# Side-chain preferences of a nanobody against a Sutterella integrase SAM-like domain

The starting design was a 122-residue nanobody that set all three of its complementarity-determining regions (CDRs) against a largely helical surface. Its target was an integrase SAM-like N-terminal domain-containing protein from Sutterella, of which the sequence below may represent only one domain. All structures were modelled, and every verdict on binding is a prediction drawn from scoring the modelled interface.

Target sequence: MQFLEYMLRSGRLQPVSCRKYAGALYGTLSRMAEMPLSEIESAHEFEQIAEGLRQLDAFSQLNKTSNHMYSSALKSITPA

Starting nanobody: QVQLQESGGGLVQAGGSLRLSCAASGTGFDVLGMGWYRQAPGKEREFVATIGIFGRTKYADSVKGRFTISRDNAKNTVYLQMNSLKPEDTAVYYCAVRVVPATGTLEFYEYWGQGTQVTVSS

The predicted pose of the binder on its target:
Amino acid sequence: MQFLEYMLRSGRLQPVSCRKYAGALYGTLSRMAEMPLSEIESAHEFEQIAEGLRQLDAFSQLNKTSNHMYSSALKSITPA
Amino acid sequence: QVQLQESGGGLVQAGGSLRLSCAASGTGFDVLGMGWYRQAPGKEREFVATIGIFGRTKYADSVKGRFTISRDNAKNTVYLQMNSLKPEDTAVYYCAVRVVPATGTLEFYEYWGQGTQVTVSS
């Protein structure tokens, strides 16, 4: 099982939220990062990439116009 | 708009080295991937190297071990260090960058430099 898939399934999300966040992570955020986030193998690597994404102006604007859906998707992977 | 300024090309003897630079300037966008492509006379443009915003690099097999791509994100500048040059490396080298405007829409654009000539004499 890939890291990202495992973390999404472990997050106690309703099925609709899990599907929505997977769409953000495998789709939009992977295109913005210019790498498939499905290739991430550790929480450490994920957090480095997630922090880099949060620093982009394009991410901030996209996140704002989506009622913070993209930041919520990133948070769903990070352990509390 | 994005403006690209390439430099560092020229004439060099086989076995020599050159360092190409390409600076992306402008406002209202994030610079994502940056890279180098080349085109020899009568041939199609071919991939040389790319570097992602997080530092992942890819190289064409023909340049691995001889060329090194790097970037300075503070300057939005990509570099290509070209060592052990061969006559086969003779081409016009083009900088390419991928950007995303900070507009709240997910639109990706690619910009290309005008090219810089690299000539490797035997």
């Amino acid at each position: 099982m890939q890291f990202l898939e495992y973390m999404l399934r472990s997050g106690r999300l309703q099925p609709v939220s899990c599907r929505k966040y997977a769409g953000a992570l495998y789709g939009t955020l992977s295109r913005m990062a210019e790498m498939p986030l499905s290739e991430i193998e550790s929480a450490h690597e994920f957090e480095q990439i997630a922090e880099g994404l949060r620093q982009l102006d394009a991410f901030s604007q996209l996140n704002k116009t989506s009622n913070h859906m993209y930041s919520s998707a990133l948070k769903s992977i990070t352990p509390a | 708009q994005v403006q690209l300024q390439e430099s560092g090309g020229g004439l060099v003897q086989a076995g020599g080295s050159l360092r190409l630079s390409c600076a992306a300037s402008g406002t209202g966008f994030d610079v994502l991937g940056m890279g180098w492509y080349r085109q020899a006379p009568g041939k199609e443009r071919e991939f040389v190297a790319t570097i992602g915003i997080f530092g992942r690099t890819k190289y064409a097999d023909s340049v691995k071990g001889r060329f090194t791509i790097s970037r300075d994100n503070a300057k939005n500048t990509v570099y290509l260090q070209m060592n052990s040059l061969k006559p086969e490396d003779t081409a016009v080298y083009y900088c390419a960058v991928r950007v995303v405007p900070a507009t709240g829409t997910l639109e990706f654009y690619e910009y290309w430099g005008q090219g810089t000539q690299v000539t490797v004499s035997s």

Residues are numbered sequentially along each chain, without an antibody numbering scheme. In CDR2, Phe54 lay in a mostly hydrophobic patch formed by the target's Ala33, Ile49, Gly52 and Leu53, while Arg56 paired with the target's Glu39. In CDR1, Asp30 met the target around Asp57. CDR3 supplied a salt bridge from Arg98 to the target's Glu34, along with nonpolar contacts from Val100, Ala102, Leu106 and Phe108. Each mutant was made from, and compared with, the current lead, which was initially this design.

## The CDR1 and CDR2 contacts

The first mutant carried serine in place of Asp30 and tyrosine in place of Phe54. Asp30 had touched the target's Leu56 and Asp57 and hydrogen-bonded to the backbone of Asp57 and Ala58, while Phe54 had occupied the hydrophobic patch. The mutant ranked far worse, and its position on the target could not be modelled with confidence. The added hydroxyl may have been hard to bury in the patch, although this mutant alone could not separate the two mutations.

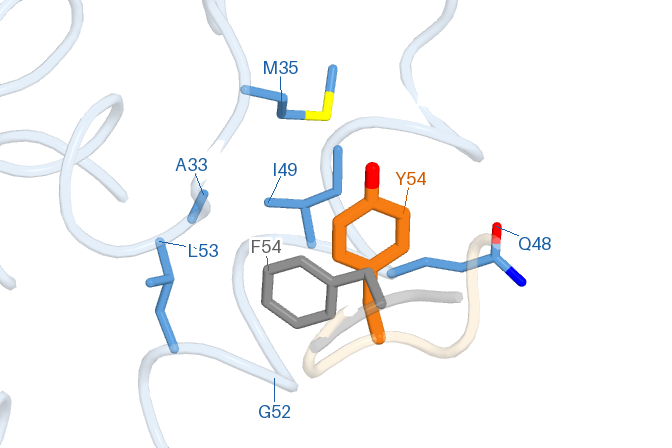
Tyrosine in place of Phe54 near the target's Ala33, Ile49, Gly52 and Leu53, with the old side chain gray, the new one orange and target residues blue. Each close-up shows one of several predicted models, with close polar atoms joined by dashes; the text goes by what most predictions agree on, which may be fewer bonds.

Serine in place of Asp30 was then tested alone, removing a carboxylate that had sat close to the like charge of the target's Asp57. The score was essentially unchanged, and the starting design remained the lead. Serine kept the backbone hydrogen bonds and the contact with the target's Leu56, suggesting that the charge mattered little. By inference, Tyr54 was the main cause of the earlier decline.

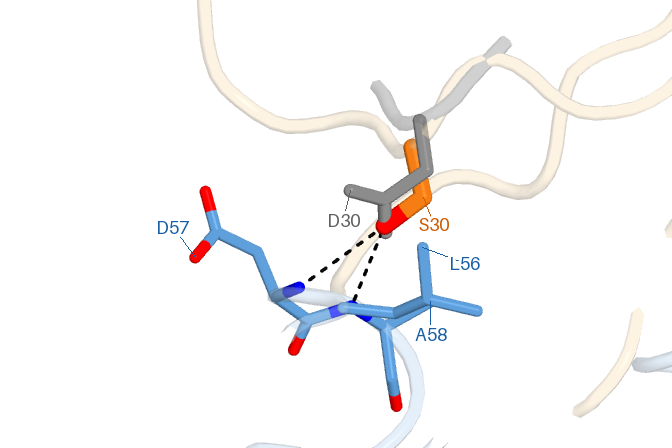
Serine in place of Asp30, with the target's Leu56, Asp57 and Ala58.

Next came tyrosine in place of Arg56, which had rested on the target's Met35 and formed the salt bridge with Glu39. This mutant was superior by the score and became the current lead. Tyr56 lay against the target's Met35, Pro36 and Glu39 and hydrogen-bonded to the last of these. The ring probably covered this loop better than arginine had, while still offering the carboxylate a polar partner. Elsewhere, the nanobody's Leu32 reached the target's Met32, Ile53 reached Ala33, and Arg98 bonded to the backbone of Arg31, although Gly33 lost a backbone hydrogen bond to the target's Glu34.

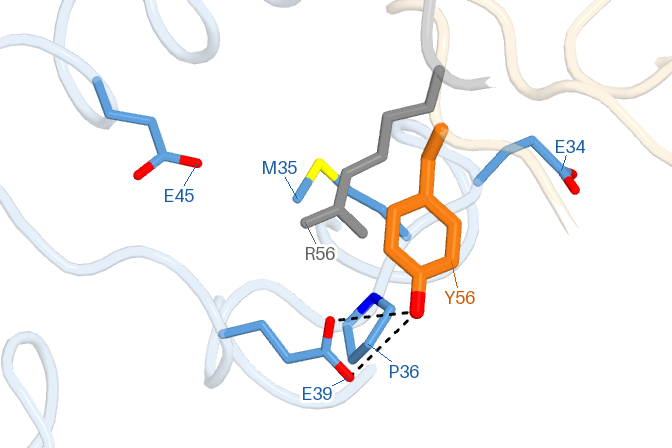
Tyrosine in place of Arg56, with the target's Met35, Pro36 and Glu39.

## CDR3 and the surroundings of the target's Glu34

Glycine in place of Asp30 was combined with phenylalanine in place of Gly104. Asp30 still held its backbone hydrogen bonds, and the main chain of Gly104 bonded to the target's Thr65. The pair ranked level with the current lead and was not retained. Phe104 contacted the target's Met32, Ala58, Gln61 and Leu62, but the Thr65 bond disappeared and Gly30 made no lasting contact. The nanobody's Ala102 and Phe108 also lost contacts, so gains and losses may have cancelled.

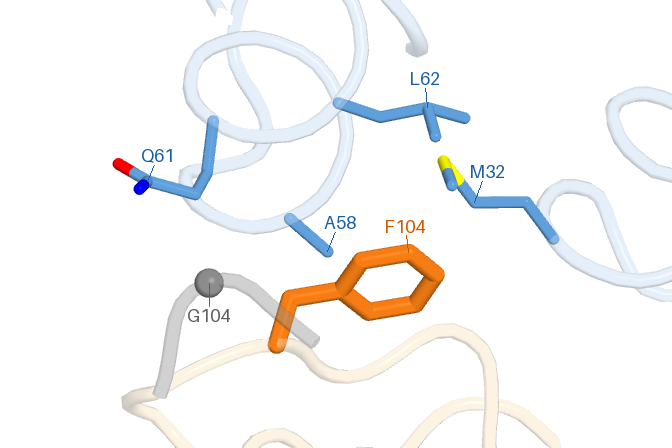
Phenylalanine in place of Gly104 beside the target's Met32, Ala58, Gln61 and Leu62, with the old nanobody overlaid on the new pose.

Another mutant had tyrosine in place of Gly33, which only grazed the target's Glu34, and leucine in place of Phe108, which lay against the target's Arg31 and Met32. It was far inferior by the score, and no reliable complex emerged. Crowding at position 33 and loss of the flat ring at position 108 were both plausible causes, but neither was isolated.

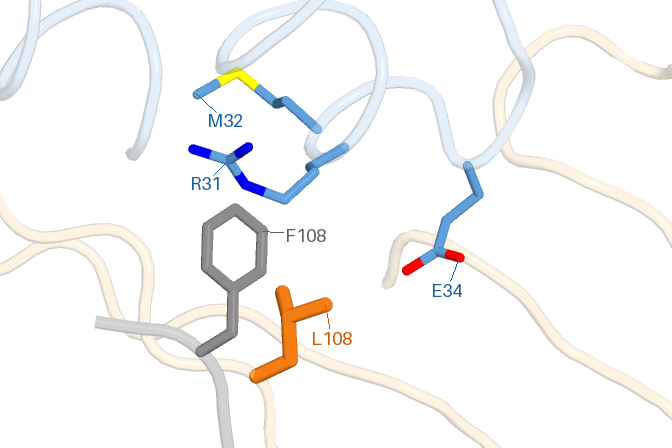
Leucine in place of Phe108, with the target's Arg31, Met32 and Glu34.

Isoleucine in place of Leu106 moved the branch point of a side chain touching the target's Thr28 and Leu62. The ranking hardly shifted, and the lead stood. Ile106 touched the same residues, so this site apparently accepted either aliphatic shape.

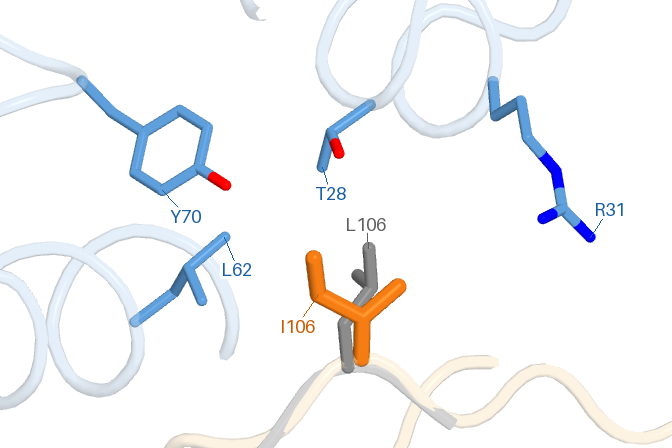
Isoleucine in place of Leu106, with the target's Thr28, Arg31, Leu62 and Tyr70.

Threonine in place of the nanobody's Gly52, which lightly brushed the target's Glu34, was paired with valine in place of Ala102, which touched the target's Asp57. The mutant scored on a par with the current lead and was set aside. Thr52 remained marginal, whereas Val102 extended to the target's Ala58 and Gln61. Neighbouring contacts were reshuffled, with Tyr56 gaining a hydrogen bond to the target's Glu45 but leaving Pro36, which may explain why the added bulk brought no net benefit.

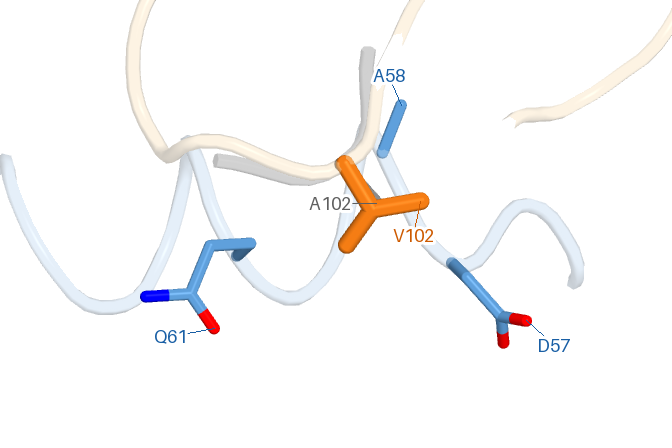
Valine in place of Ala102, with the target's Asp57, Ala58 and Gln61.

The following mutant introduced arginine in place of Ile53 and glutamate in place of Arg98. Ile53 had contacted the target's Ala33, and Arg98 had engaged both Glu34 and the backbone of Arg31. It ranked worse than the current lead. Arg53 turned to the target's Leu56, while Glu98 formed a salt bridge with the target's Arg31 but sat near the like charge of Glu34. The nanobody's Tyr56, Ala102 and Gly104 also lost contacts. Repulsion from Glu34 was a reasonable explanation, though the charge introduced at position 53 could have contributed.

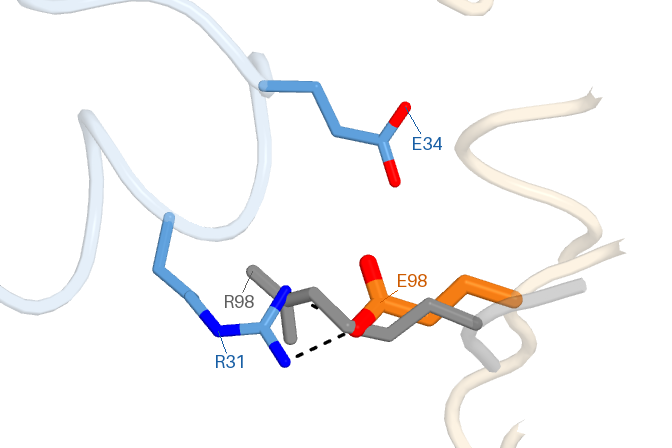
Glutamate in place of Arg98, with the target's Arg31 and Glu34.

Asparagine in place of Gly33 put a polar side chain where there had been only a glancing contact with the target's Glu34. By the score it was neither superior nor inferior, and the lead was kept. Asn33 touched and hydrogen-bonded to Glu34, but Tyr56 lost its close fit against the target's Glu39 and Phe108 parted from Met32, perhaps offsetting the new bond.

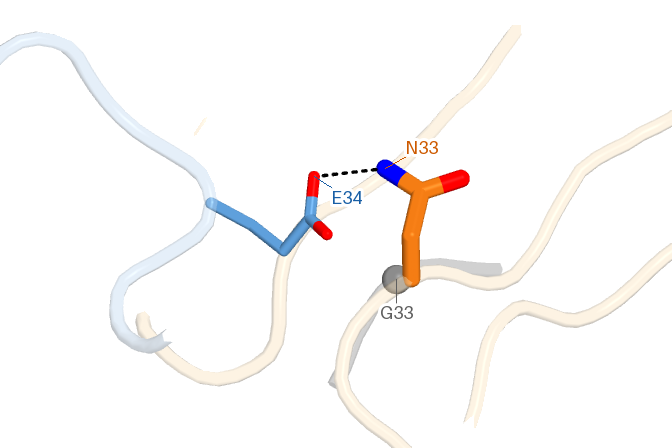
Asparagine in place of Gly33, with the target's Glu34.

## Nanobody positions 54 and 98

Methionine in place of Phe54 and asparagine in place of Arg98 altered both the occupant of the hydrophobic patch and the partner of the target's Glu34. This combination ranked far worse. Within the patch, Met54 touched only the target's Gly52, and Asn98 offered Glu34 a neutral hydrogen bond instead of a salt bridge. Tyr56 also lost its hold on the target's Pro36 and its hydrogen bond to Glu39. Either mutation could have driven the decline.

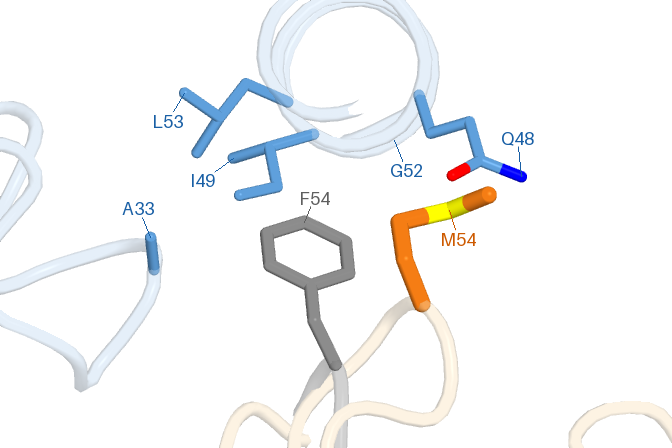
Methionine in place of Phe54, with the target's Ala33, Ile49, Gly52 and Leu53.

The same positions then received leucine in place of Phe54 and tryptophan in place of Arg98, again exchanging the ring in the patch and the charge beside the target's Glu34. The score placed this mutant far below the current lead, and modelling gave no dependable arrangement of the chains. Leucine has no flat face and tryptophan no charge, but their separate effects could not be read.

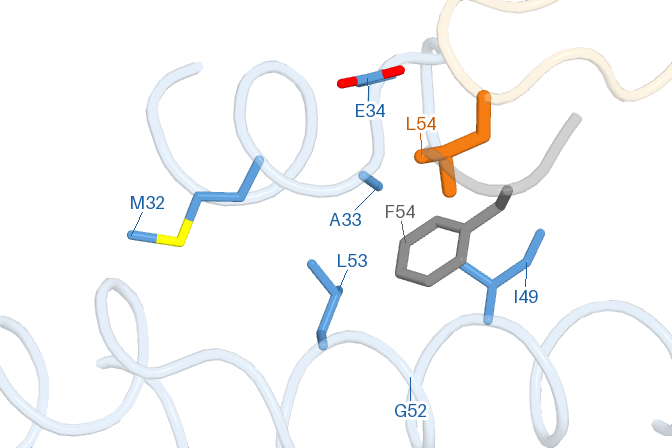
Leucine in place of Phe54, with the target's Ala33, Ile49, Gly52 and Leu53.

Glycine in place of Arg98, made alone, removed the side chain that reached the target's Glu34 and Arg31 backbone. It proved far inferior by the score, leaving the binding mode uncertain. This single mutation showed that the prediction depended heavily on position 98, probably through the salt bridge, although glycine may also have loosened the base of CDR3.

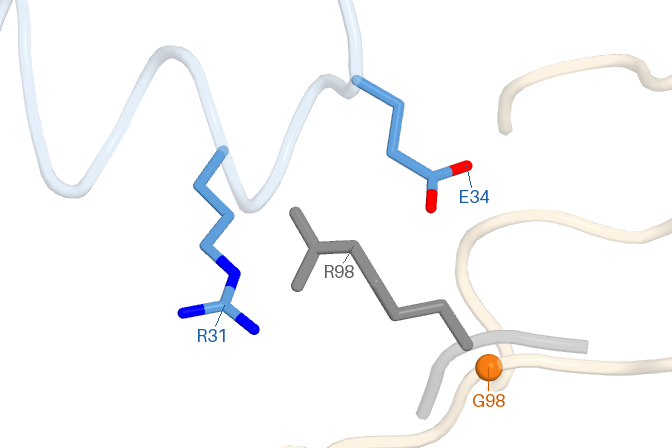
Glycine in place of Arg98, with the target's Arg31 and Glu34.

Isoleucine in place of Phe54 was likewise a single mutation, exchanging the ring that spanned the patch for a branched aliphatic group. The mutant ranked worse. Ile54 retained only the target's Ile49, and contacts made by the nanobody's Tyr56, Ala102 and Gly104 lapsed as well. Hydrophobicity alone therefore seemed insufficient, and the patch appeared to favor the breadth of a phenyl ring.

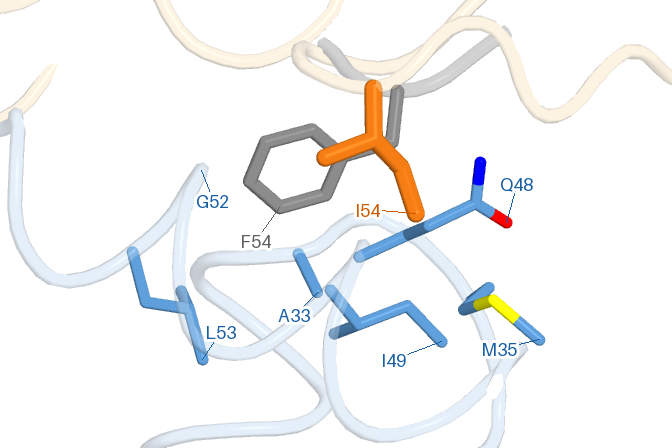
Isoleucine in place of Phe54, with the target's Ala33, Ile49, Gly52 and Leu53.

## The hydrophobic patch and its surroundings

Proline in place of Leu32 was introduced with isoleucine in place of Val100. Leu32 had touched the target's Met32 and Glu34, and Val100 the target's Ala58. The mutant ranked better and took over as the current lead, carrying both mutations forward alongside Tyr56. Pro32 kept only the Met32 contact, Ile100 stayed on Ala58, and the nanobody's Asp30 shifted its packing from the target's Asp57 to Ala58. These contacts did not clearly explain the gain. Proline may have stiffened CDR1, or isoleucine filled more space, but neither could be credited alone.

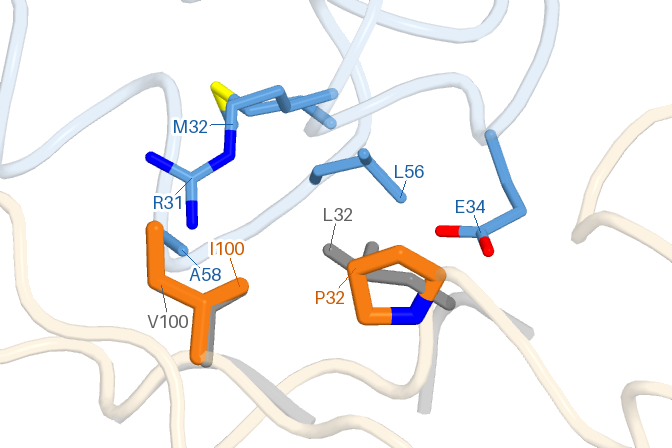
Proline in place of Leu32 and isoleucine in place of Val100, with the target's Met32, Glu34 and Ala58.

On this background, valine in place of Ile53 accompanied lysine in place of Arg98. The old residues had contacted the target's Ala33 and formed the salt bridge with Glu34, respectively. Superior by the score, this mutant became the current lead. Val53 still touched Ala33, Lys98 preserved the salt bridge while also lying against Glu34, and the nanobody's Asp30 regained its packing with the target's Asp57. The slightly smaller side chains may have allowed a closer fit, though their contributions were not separated. Lysine's acceptance supported the inference that positive charge mattered at position 98.

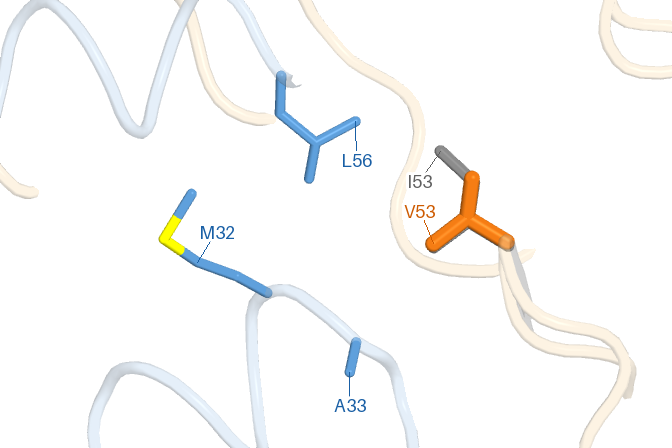
Valine in place of Ile53, with the target's Met32, Ala33 and Leu56.

A further mutant bore isoleucine in place of Pro32, which touched the target's Met32, and valine in place of Tyr56, which covered Met35, Pro36 and Glu39. It ranked far worse than the current lead. Ile32 moved to the target's Glu34, and Val56 reached only Met35, with no means of bonding to Glu39 through its side chain. New contacts from the nanobody's Phe54 and Ile100 came with losses at Asp30 and Phe108. Shortening position 56 was a likely cause, but the removal of proline may have shared in it.

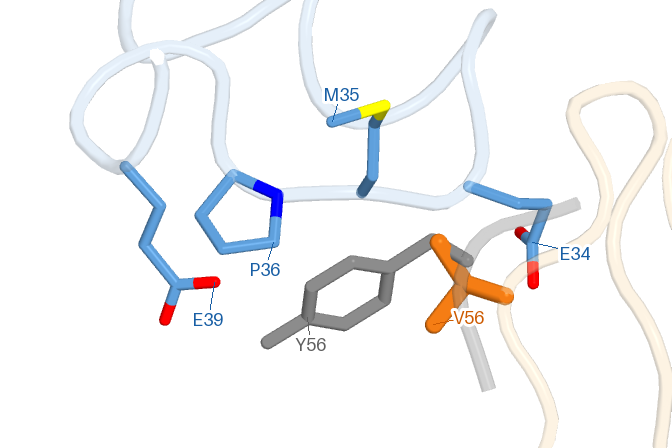
Valine in place of Tyr56, with the target's Met35, Pro36 and Glu39.

Tryptophan in place of Phe54 enlarged the ring in the patch, and proline in place of Thr103 changed a residue that had scarcely met the target's Gln61. The pair was far inferior by the score, and no trustworthy docking was obtained. The indole may have been too large for the patch, or proline may have distorted CDR3.

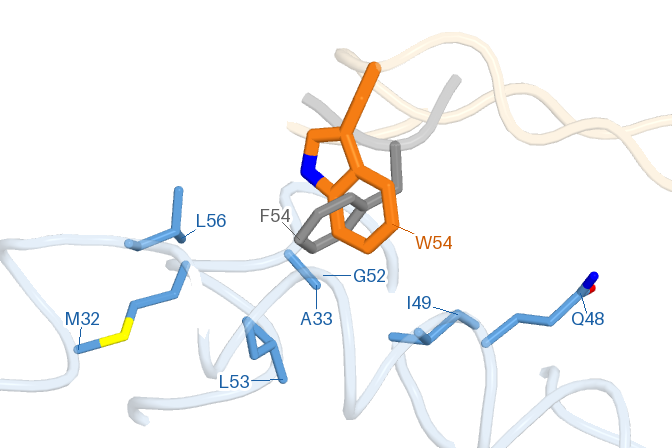
Tryptophan in place of Phe54, with the target's Ala33, Ile49, Gly52, Leu53 and Leu56.

## What the target favored

The best design overall carried Pro32, Val53, Tyr56, Lys98 and Ile100. It ranked far better than the starting nanobody, although its predicted interface was only moderately confident.

Final nanobody: QVQLQESGGGLVQAGGSLRLSCAASGTGFDVPGMGWYRQAPGKEREFVATIGVFGYTKYADSVKGRFTISRDNAKNTVYLQMNSLKPEDTAVYYCAVKVIPATGTLEFYEYWGQGTQVTVSS

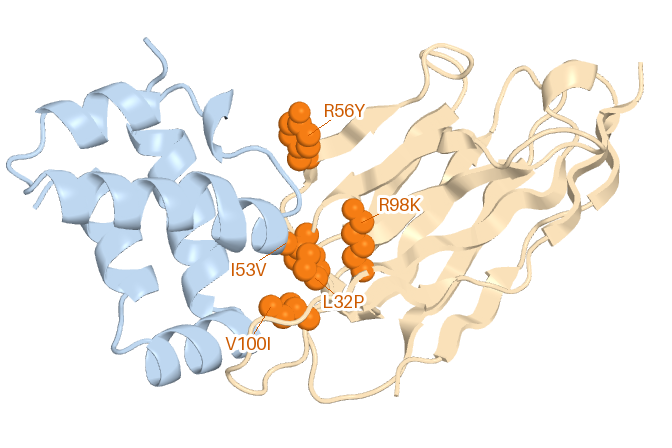
The final complex, with the target pale blue, the nanobody pale orange and the side chains that differ from the start as orange spheres.

The predictions favored an interface built on nanobody positions 54, 56 and 98. Position 54 preferred phenylalanine against the target's Ala33, Ile49, Gly52 and Leu53. Position 56 preferred tyrosine, whose ring covered the target's Met35 and Pro36 and whose hydroxyl could meet Glu39. Position 98 preferred a long, positively charged side chain facing the target's Glu34.

Around this core, modest nonpolar residues were favored: Pro32 with Ile100, and Val53 in company with Lys98, each supported only as a pair. Position 106 accepted leucine or isoleucine, and position 30 aspartate or serine, both of which bonded to the target's backbone. Extra contacts from positions 33, 102 and 104 brought no net predicted benefit in the mutants tried.

The predictions argued most clearly against replacing Phe54 or removing the positive charge at position 98, since every mutant that did either ranked worse. On weaker evidence from paired mutations, they also discouraged a short aliphatic residue at position 56, a bulky ring at 33, arginine at 53, proline at 103 and loss of the ring at 108.